The target is a Rieske (2Fe-2S) protein from Bacillota.

Target sequence: MVDNQKIGEEFVAVADSQSLSEGGFISCLVRKEPVLITRVKEKLYAVSGVCSHAYSELSDGELEGERLYCSLHFACFDVRTGQVLEGPTDKPLKTFEVVESEGRIWIR

Starting antibody Fv (heavy chain H: and light chain L:, each numbered sequentially): VH: EVKLVESGEGLVKPGGSLKLSCAASGFTFSEYRMSWVRQTPEKRLDWVAYITDVGKVKYYADTVKGRFTISRDNARNTLYLQMSSLKSEDTAMYYCTRVQGGVKTMYFDVWGTGTTVTVSS VL: DIVMTQSQKFMSTSVGDRVSVTCKASQNIDSAVAWYQQKSGQSPKVVIYSASTRYSGVPDRFTGSGSGTDFTLTISNVQSEDLAEYFCHQFWMIPITFGGGTKLEIK

Co-folded model of the target and the binder:
Amino acid sequence: MVDNQKIGEEFVAVADSQSLSEGGFISCLVRKEPVLITRVKEKLYAVSGVCSHAYSELSDGELEGERLYCSLHFACFDVRTGQVLEGPTDKPLKTFEVVESEGRIWIR
Amino acid sequence: EVKLVESGEGLVKPGGSLKLSCAASGFTFSEYRMSWVRQTPEKRLDWVAYITDVGKVKYYADTVKGRFTISRDNARNTLYLQMSSLKSEDTAMYYCTRVQGGVKTMYFDVWGTGTTVTVSS
Amino acid sequence: DIVMTQSQKFMSTSVGDRVSVTCKASQNIDSAVAWYQQKSGQSPKVVIYSASTRYSGVPDRFTGSGSGTDFTLTISNVQSEDLAEYFCHQFWMIPITFGGGTKLEIK
């Protein structure tokens, strides 16, 4: 287990790399913010874990390529950028910096 | 020349099953999200189901969830609605619809001619 | 579910008049509304989307307005071919819901 202070002042370890497969989801809290992490084409992306339209946990949704669909709304986001692709609102998802190091996933 | 044509009409008893089809022509079917909307004898419009262009993500109205399955065959330009455990309240004209819109926009820009499902003892 | 209420089921008017069809949402839905026209024996056709944007080919006499909870479809200079039933729908959340319809009659 890597201490937050050892990897950098803002990075927080959230999971083992092997716990997240292609197209899978990890849902976690980072500094009290819900975060969803996924792997698309071997790259990690992290976005707000809650739909920007209205409260809905995006981990209950579905990934279709890079398109992240909400389970309760017709909202669809590009998981790589947080940009809205479809839906009743144009408010993007907050994105987070995510890295993979020493078999761990780190977010800030 | 965009056209949607439903088929599979039927008279079925409660608890029965029926599969509806919708043939699409005049556009690139695989690029469009699709939906089923029904109109009751009282002329009320009820949204039924929605499917993404790829066909993996599906949404259902609560009244049909667990009983109806939307699907598509992009190679055959066909949308489907498998209905089971039918109830009298499922009696309606069923429309295949093409979904249009993106950010802050959604509407059904093309509707089929409709096919009738009657559920009666 | 978001309830869309069209309080008038029937409206009667004359050619050349201005009429307004109203639709009220049970909660704030911003501009997530479309309007459909259905003539007798036909499938619905979209006339307005995003509350106020006319669909391609819809005459300028059709205008949509409103946001939040109160929405209006206004038909100015009503023509005989505008005889139809008009429905609003919301796409703010699942399930999509429609108003009960307003039948426009021309005398």

All structures here, and all reported effects on binding, come from computation rather than experiment.

## Variant 1: H:Gly55 and H:Tyr59

Applied to the starting design, our first incumbent, H:p.Gly55Asp + H:p.Tyr59Trp is predicted to disfavor binding. In CDR-H2, H:Tyr59 hydrogen-bonds to the backbone of target Cys70 and rests against target Phe74. Tryptophan keeps Phe74 and reaches Tyr69, but loses the hydrogen bond. H:Asp55 finds no steady partner, and neighboring H:Lys56 lets go of target Glu64. Either edit could be responsible.

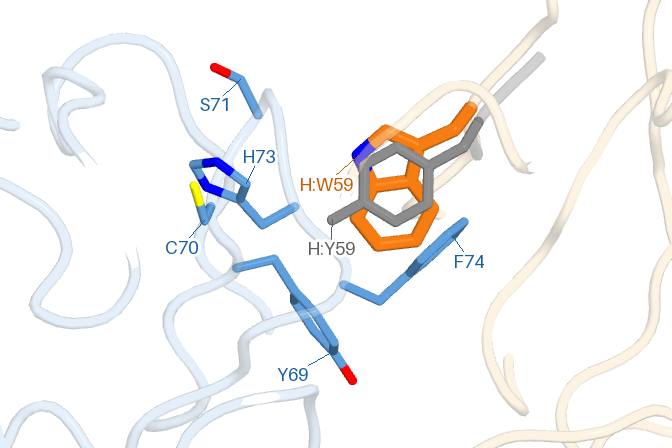
H:p.Tyr59Trp near target Tyr69, Cys70 and Phe74, with the old side chain gray, the new one orange and target residues blue. Dashes in these pictures mark polar contacts in a single prediction; only those that persist from model to model count as bonds in the text.

## Variant 2: L:Ile96

Introduce L:p.Ile96Phe and what you get is a predicted decline in binding. Both side chains at this CDR-L3 position meet target Phe74. With the ring in place, L:Phe91 also reaches Phe74, but framework H:Trp47 loses it, and L:Ile94 gives up its packing and backbone hydrogen bond with target Leu72. The extra bulk probably displaces its neighbors.

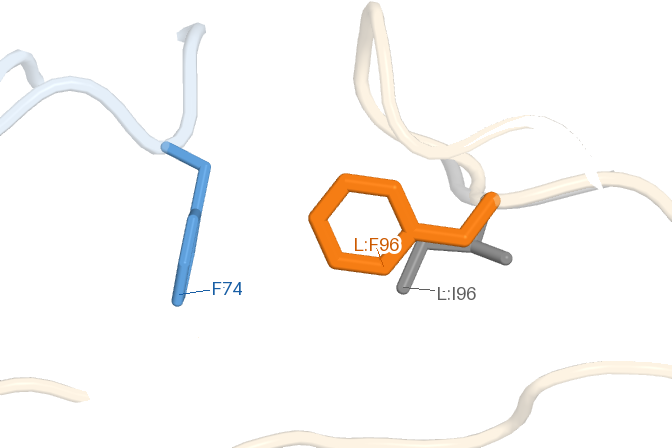
L:p.Ile96Phe beside target Phe74.

## Variant 3: H:Met106 and L:Phe91

Consider H:p.Met106Phe + L:p.Phe91Trp, which tends to improve predicted binding. In CDR-H3, an aromatic ring replaces flexible methionine against target Phe74. In CDR-L3, the broader indole extends coverage from target Pro88 to Gly87, a glycine whose backbone suits a flat partner. H:Asp53 also gains a salt bridge to target Arg67, while L:Trp92 loses its backbone hydrogen bond to target His53. We cannot divide the credit, and both edits enter the incumbent.

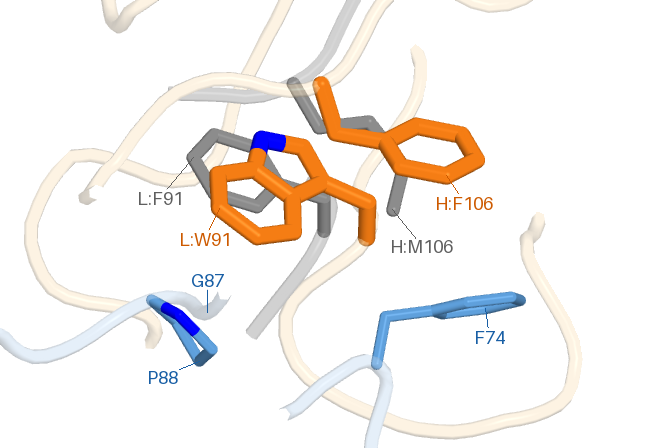
L:p.Phe91Trp and H:p.Met106Phe with target Phe74, Gly87 and Pro88.

## Variant 4: H:Arg33 and H:Val57

Applied to the incumbent, H:p.Arg33His + H:p.Val57Arg disfavors binding in the model. Histidine at this CDR-H1 site still hydrogen-bonds to target Glu86, but forfeits arginine's salt bridge there and its hydrogen bond to Tyr69. H:Arg57 forms a salt bridge to target Glu62, as does H:Lys56, yet loses valine's packing and backbone hydrogen bond with Glu64. The new charge pairs apparently fail to repay those losses.

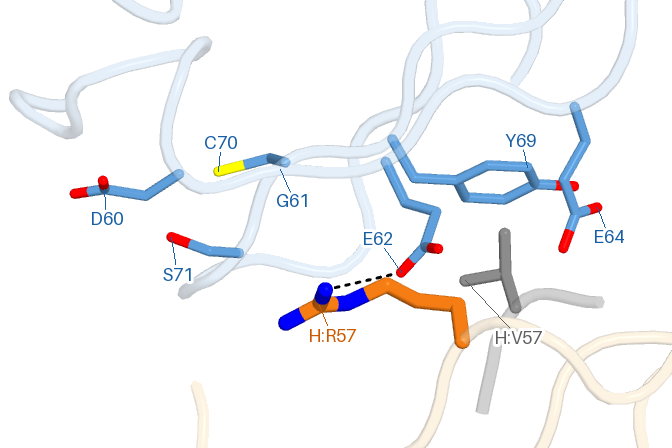
H:p.Val57Arg among target Glu62, Glu64, Tyr69 and Ser71.

## Variant 5: H:Lys104

Introduce H:p.Lys104Tyr and you get essentially no shift in predicted binding. Both residues make a backbone hydrogen bond with target Gly87 and lie against Thr89 and Asp90. Tyrosine adds contact with Pro88 and a hydrogen bond to Asp90, perhaps only enough to offset removing a positive charge beside that acid. The incumbent keeps lysine.

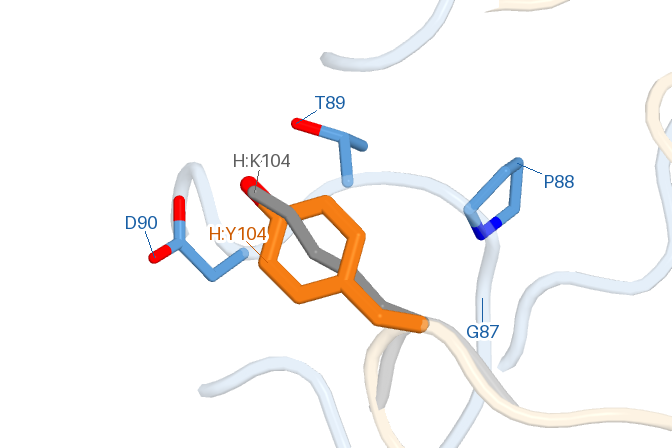
H:p.Lys104Tyr along target Gly87, Pro88, Thr89 and Asp90.

## Variant 6: H:Val54 and L:Ile94

Consider H:p.Val54Glu + L:p.Ile94Leu, which tends to worsen computed binding. H:Val54 sits against target Glu64, so glutamate there brings two negative charges together. Leucine preserves L:Ile94's contacts with target Leu72, His73 and Phe74, but here loses the backbone hydrogen bond to Leu72. Repulsion and the missing bond are both plausible causes.

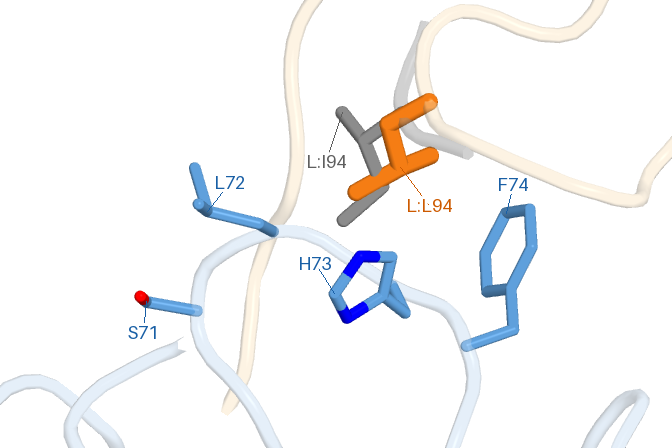
L:p.Ile94Leu against target Leu72, His73 and Phe74.

## Variant 7: H:Lys56 and L:Ile94

Applied to the incumbent, H:p.Lys56Asn + L:p.Ile94Ser is predicted to be roughly binding-neutral. Asparagine retains the backbone hydrogen bond to target Glu64 but drops lysine's contacts with Glu62 and Leu63. Serine no longer packs against target Leu72 or His73, though it keeps Phe74 and the backbone bond to Leu72. The main chain may matter more than these long side chains. Neither edit is carried forward.

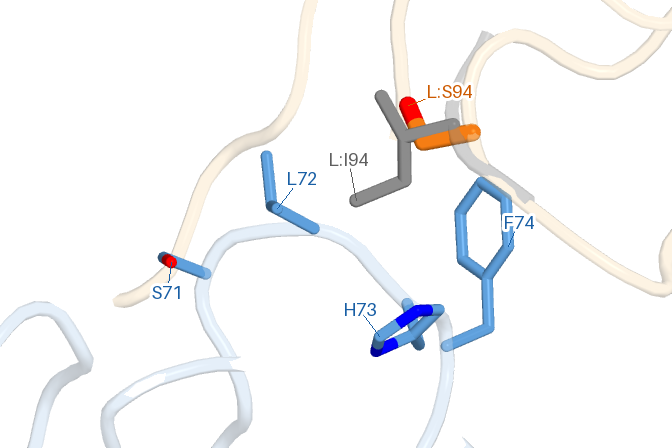
L:p.Ile94Ser beside target Leu72, His73 and Phe74.

## Variant 8: H:Tyr59 and L:Ile94

Introduce H:p.Tyr59Gln + L:p.Ile94Leu and the model gives you a decline in binding. Glutamine only grazes target Cys70 and Ser71, replacing neither tyrosine's hydrogen bond nor its contact with Phe74. This time L:Leu94 keeps the backbone bond to target Leu72, although it loses His73. I suspect the missing tyrosine, but leucine could contribute.

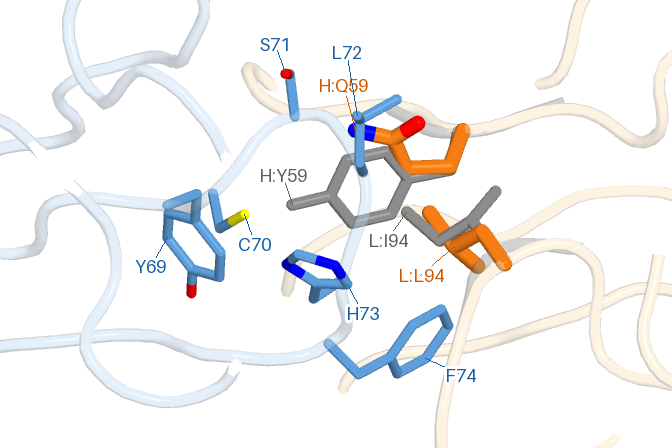
L:p.Ile94Leu and H:p.Tyr59Gln along target Cys70, Ser71, Leu72, His73 and Phe74.

## Variant 9: H:Val103 and L:Ala32

Consider H:p.Val103Ile + L:p.Ala32Phe, which is expected to improve binding. Isoleucine meets the same target residues as valine, Val84 and Asp90, with one more carbon. In CDR-L1, alanine hardly reaches target Pro88, whereas phenylalanine spans both Pro88 and His53, plausibly filling unused space. H:Lys104 also gains a salt bridge to Asp90, and L:Trp92 recovers its bond to His53 while losing contact with Pro88. The pair joins the incumbent, its separate contributions unknown.

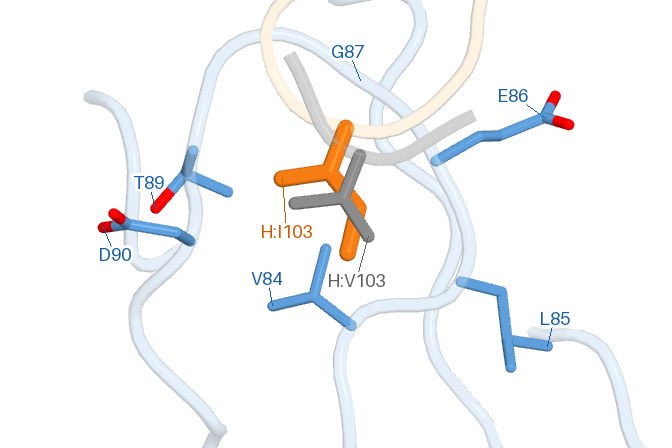
H:p.Val103Ile near target Val84, Leu85 and Asp90.

## Variant 10: H:Gly55

Applied alone to the incumbent, H:p.Gly55Asn disfavors predicted binding. Glycine only brushes target Glu64, and asparagine makes no lasting contact. As in the variant with aspartate here, H:Lys56 loses its backbone hydrogen bond to Glu64. Glycine probably permits a loop shape that presents that backbone to the target.

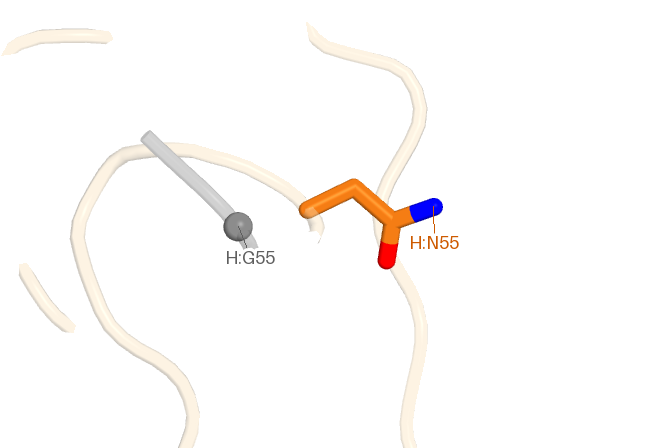
H:p.Gly55Asn, with no target residue close enough to be drawn.

## Variant 11: H:Gly101

Introduce H:p.Gly101Ile and what you get is an improvement in modelled binding. This CDR-H3 glycine has no steady target contact, whereas isoleucine lies against target Glu86. It likely covers the nonpolar stem of the glutamate, leaving the carboxylate to H:Arg33. The gain comes despite H:Arg33 now sitting near the like charge of target Arg67. This variant becomes the incumbent.

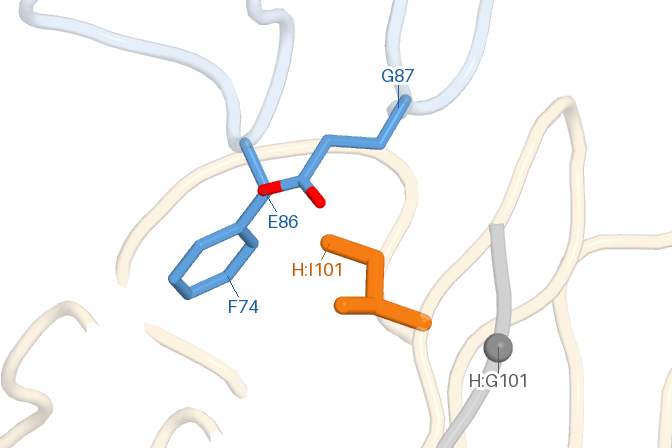
H:p.Gly101Ile near target Phe74, Glu86 and Gly87.

## Variant 12: H:Phe106 and L:Ile94

Consider H:p.Phe106Tyr + L:p.Ile94Arg, which worsens predicted binding sharply. Tyrosine still meets target Phe74, and its hydroxyl gains no bond to the target. Arginine hydrogen-bonds to the backbone of target Ser71 and His73, but the main-chain bond to Leu72 disappears. H:Tyr59 also loses target Cys70 and Ser71, and L:Phe32 loses His53. The long charged side chain may disturb this patch, though the hydroxyl could share the blame.

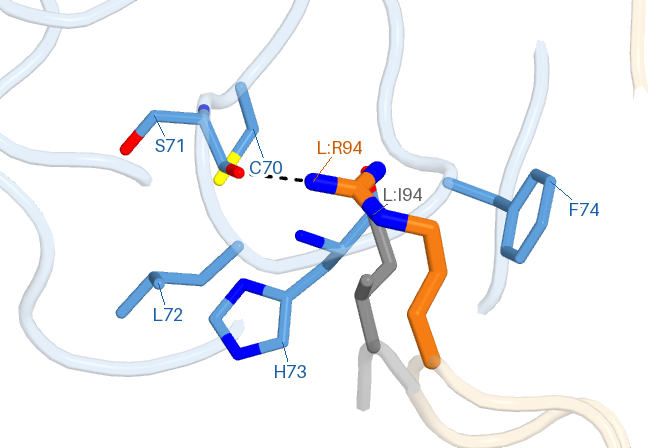
L:p.Ile94Arg near target Ser71, Leu72, His73 and Phe74.

## Variant 13: L:Phe32 and L:Ile94

Applied to the incumbent, L:p.Phe32His + L:p.Ile94Phe strongly disfavors binding in the prediction. Histidine keeps target Pro88 and hydrogen-bonds to its backbone, but loses His53. L:Phe94 retains all of isoleucine's contacts. Around target Phe74, H:Ile101 and L:Trp91 gain contact while H:Tyr59 loses it, and the salt bridge from H:Lys104 to target Asp90 breaks. That suggests repacking, but the contacts do not fully explain so large a drop.

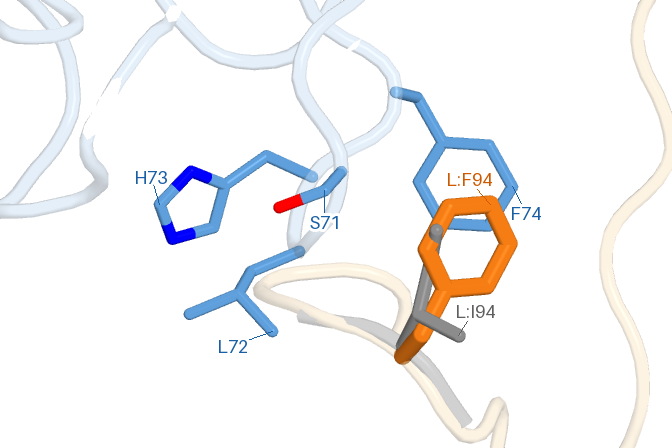
L:p.Ile94Phe against target Leu72, His73 and Phe74.

## Variant 14: H:Tyr59 and H:Ile103

Introduce H:p.Tyr59Gly + H:p.Ile103Thr and you get a steep decline in predicted binding. Glycine abandons target Cys70, Ser71 and Phe74. The smaller, polar threonine leaves Val84 and Asp90 and only skims Gly87. Backbone bonds from H:Val57 to target Glu64 and H:Gly102 to target Gly87 also go, as does H:Asp53's salt bridge. Both heavy-chain loops seem to loosen together.

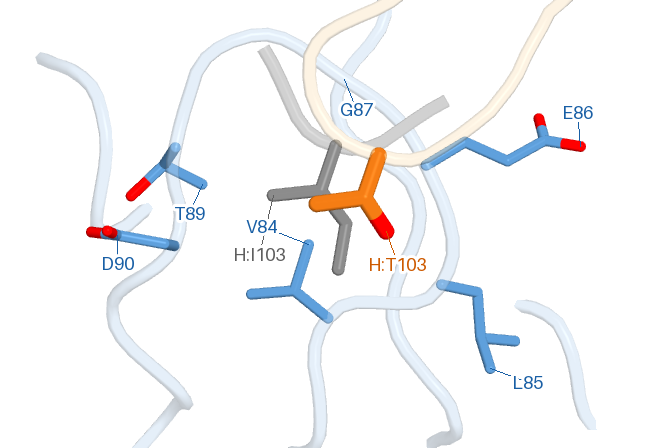
H:p.Ile103Thr near target Val84, Gly87 and Asp90.

## Variant 15: H:Tyr59 and L:Trp91

Consider H:p.Tyr59Val + L:p.Trp91Met, which greatly worsens computed binding. The model cannot place this variant reliably, so we have no new contacts to read. Removing the aromatic residues that cover the target's Cys70 to Phe74 stretch and its Gly87 and Pro88 may simply leave too little to hold the complex in position.

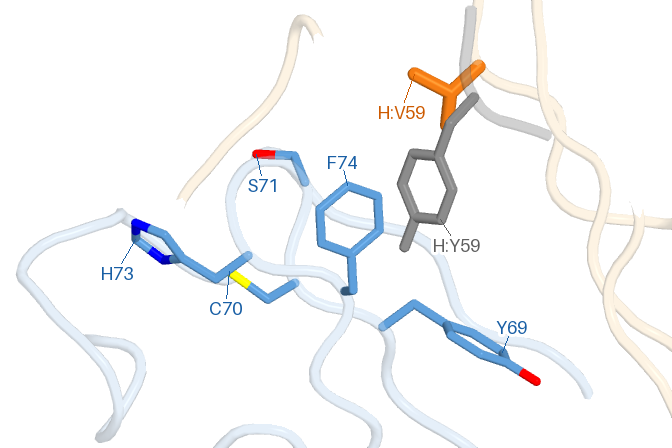
H:p.Tyr59Val near target Cys70, Ser71 and Phe74.

## What the predictions favor

The best design overall is variant 11, carrying H:p.Gly101Ile + H:p.Val103Ile + H:p.Met106Phe + L:p.Ala32Phe + L:p.Phe91Trp. Its modelled interface is confident, and its predicted binding is far better than the starting design's.

Final sequence: VH: EVKLVESGEGLVKPGGSLKLSCAASGFTFSEYRMSWVRQTPEKRLDWVAYITDVGKVKYYADTVKGRFTISRDNARNTLYLQMSSLKSEDTAMYYCTRVQIGIKTFYFDVWGTGTTVTVSS VL: DIVMTQSQKFMSTSVGDRVSVTCKASQNIDSFVAWYQQKSGQSPKVVIYSASTRYSGVPDRFTGSGSGTDFTLTISNVQSEDLAEYFCHQWWMIPITFGGGTKLEIK

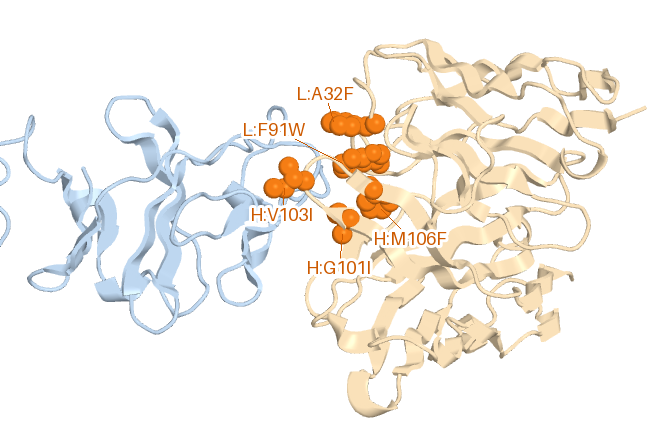
The whole final complex, with the target pale blue, the binder pale orange and side chains that differ from the start as orange spheres.

The predictions favor broader nonpolar coverage of the target's Val84 to Asp90 loop: isoleucine at H:101 and H:103, tryptophan at L:91, and phenylalanine at L:32, which also reaches target His53. Only H:Ile101 shows its benefit in isolation. H:Arg33 supplies a positive charge for target Glu86, while H:104 accepts lysine or tyrosine.

Around target Phe74, they favor phenylalanine at H:106, compact isoleucines at L:94 and L:96, and tyrosine at H:59, which combines a ring with a hydrogen bond to target Cys70. Every variant replacing that tyrosine fares worse in the model, though each carries a second edit.

Backbone hydrogen bonds to target Glu64, Leu72 and Gly87 appear worth protecting, so keep glycine at H:55 and avoid a ring at L:96. On the weaker evidence of paired edits, also avoid an acid at H:54, large side chains at L:94, and small polar ones at H:103.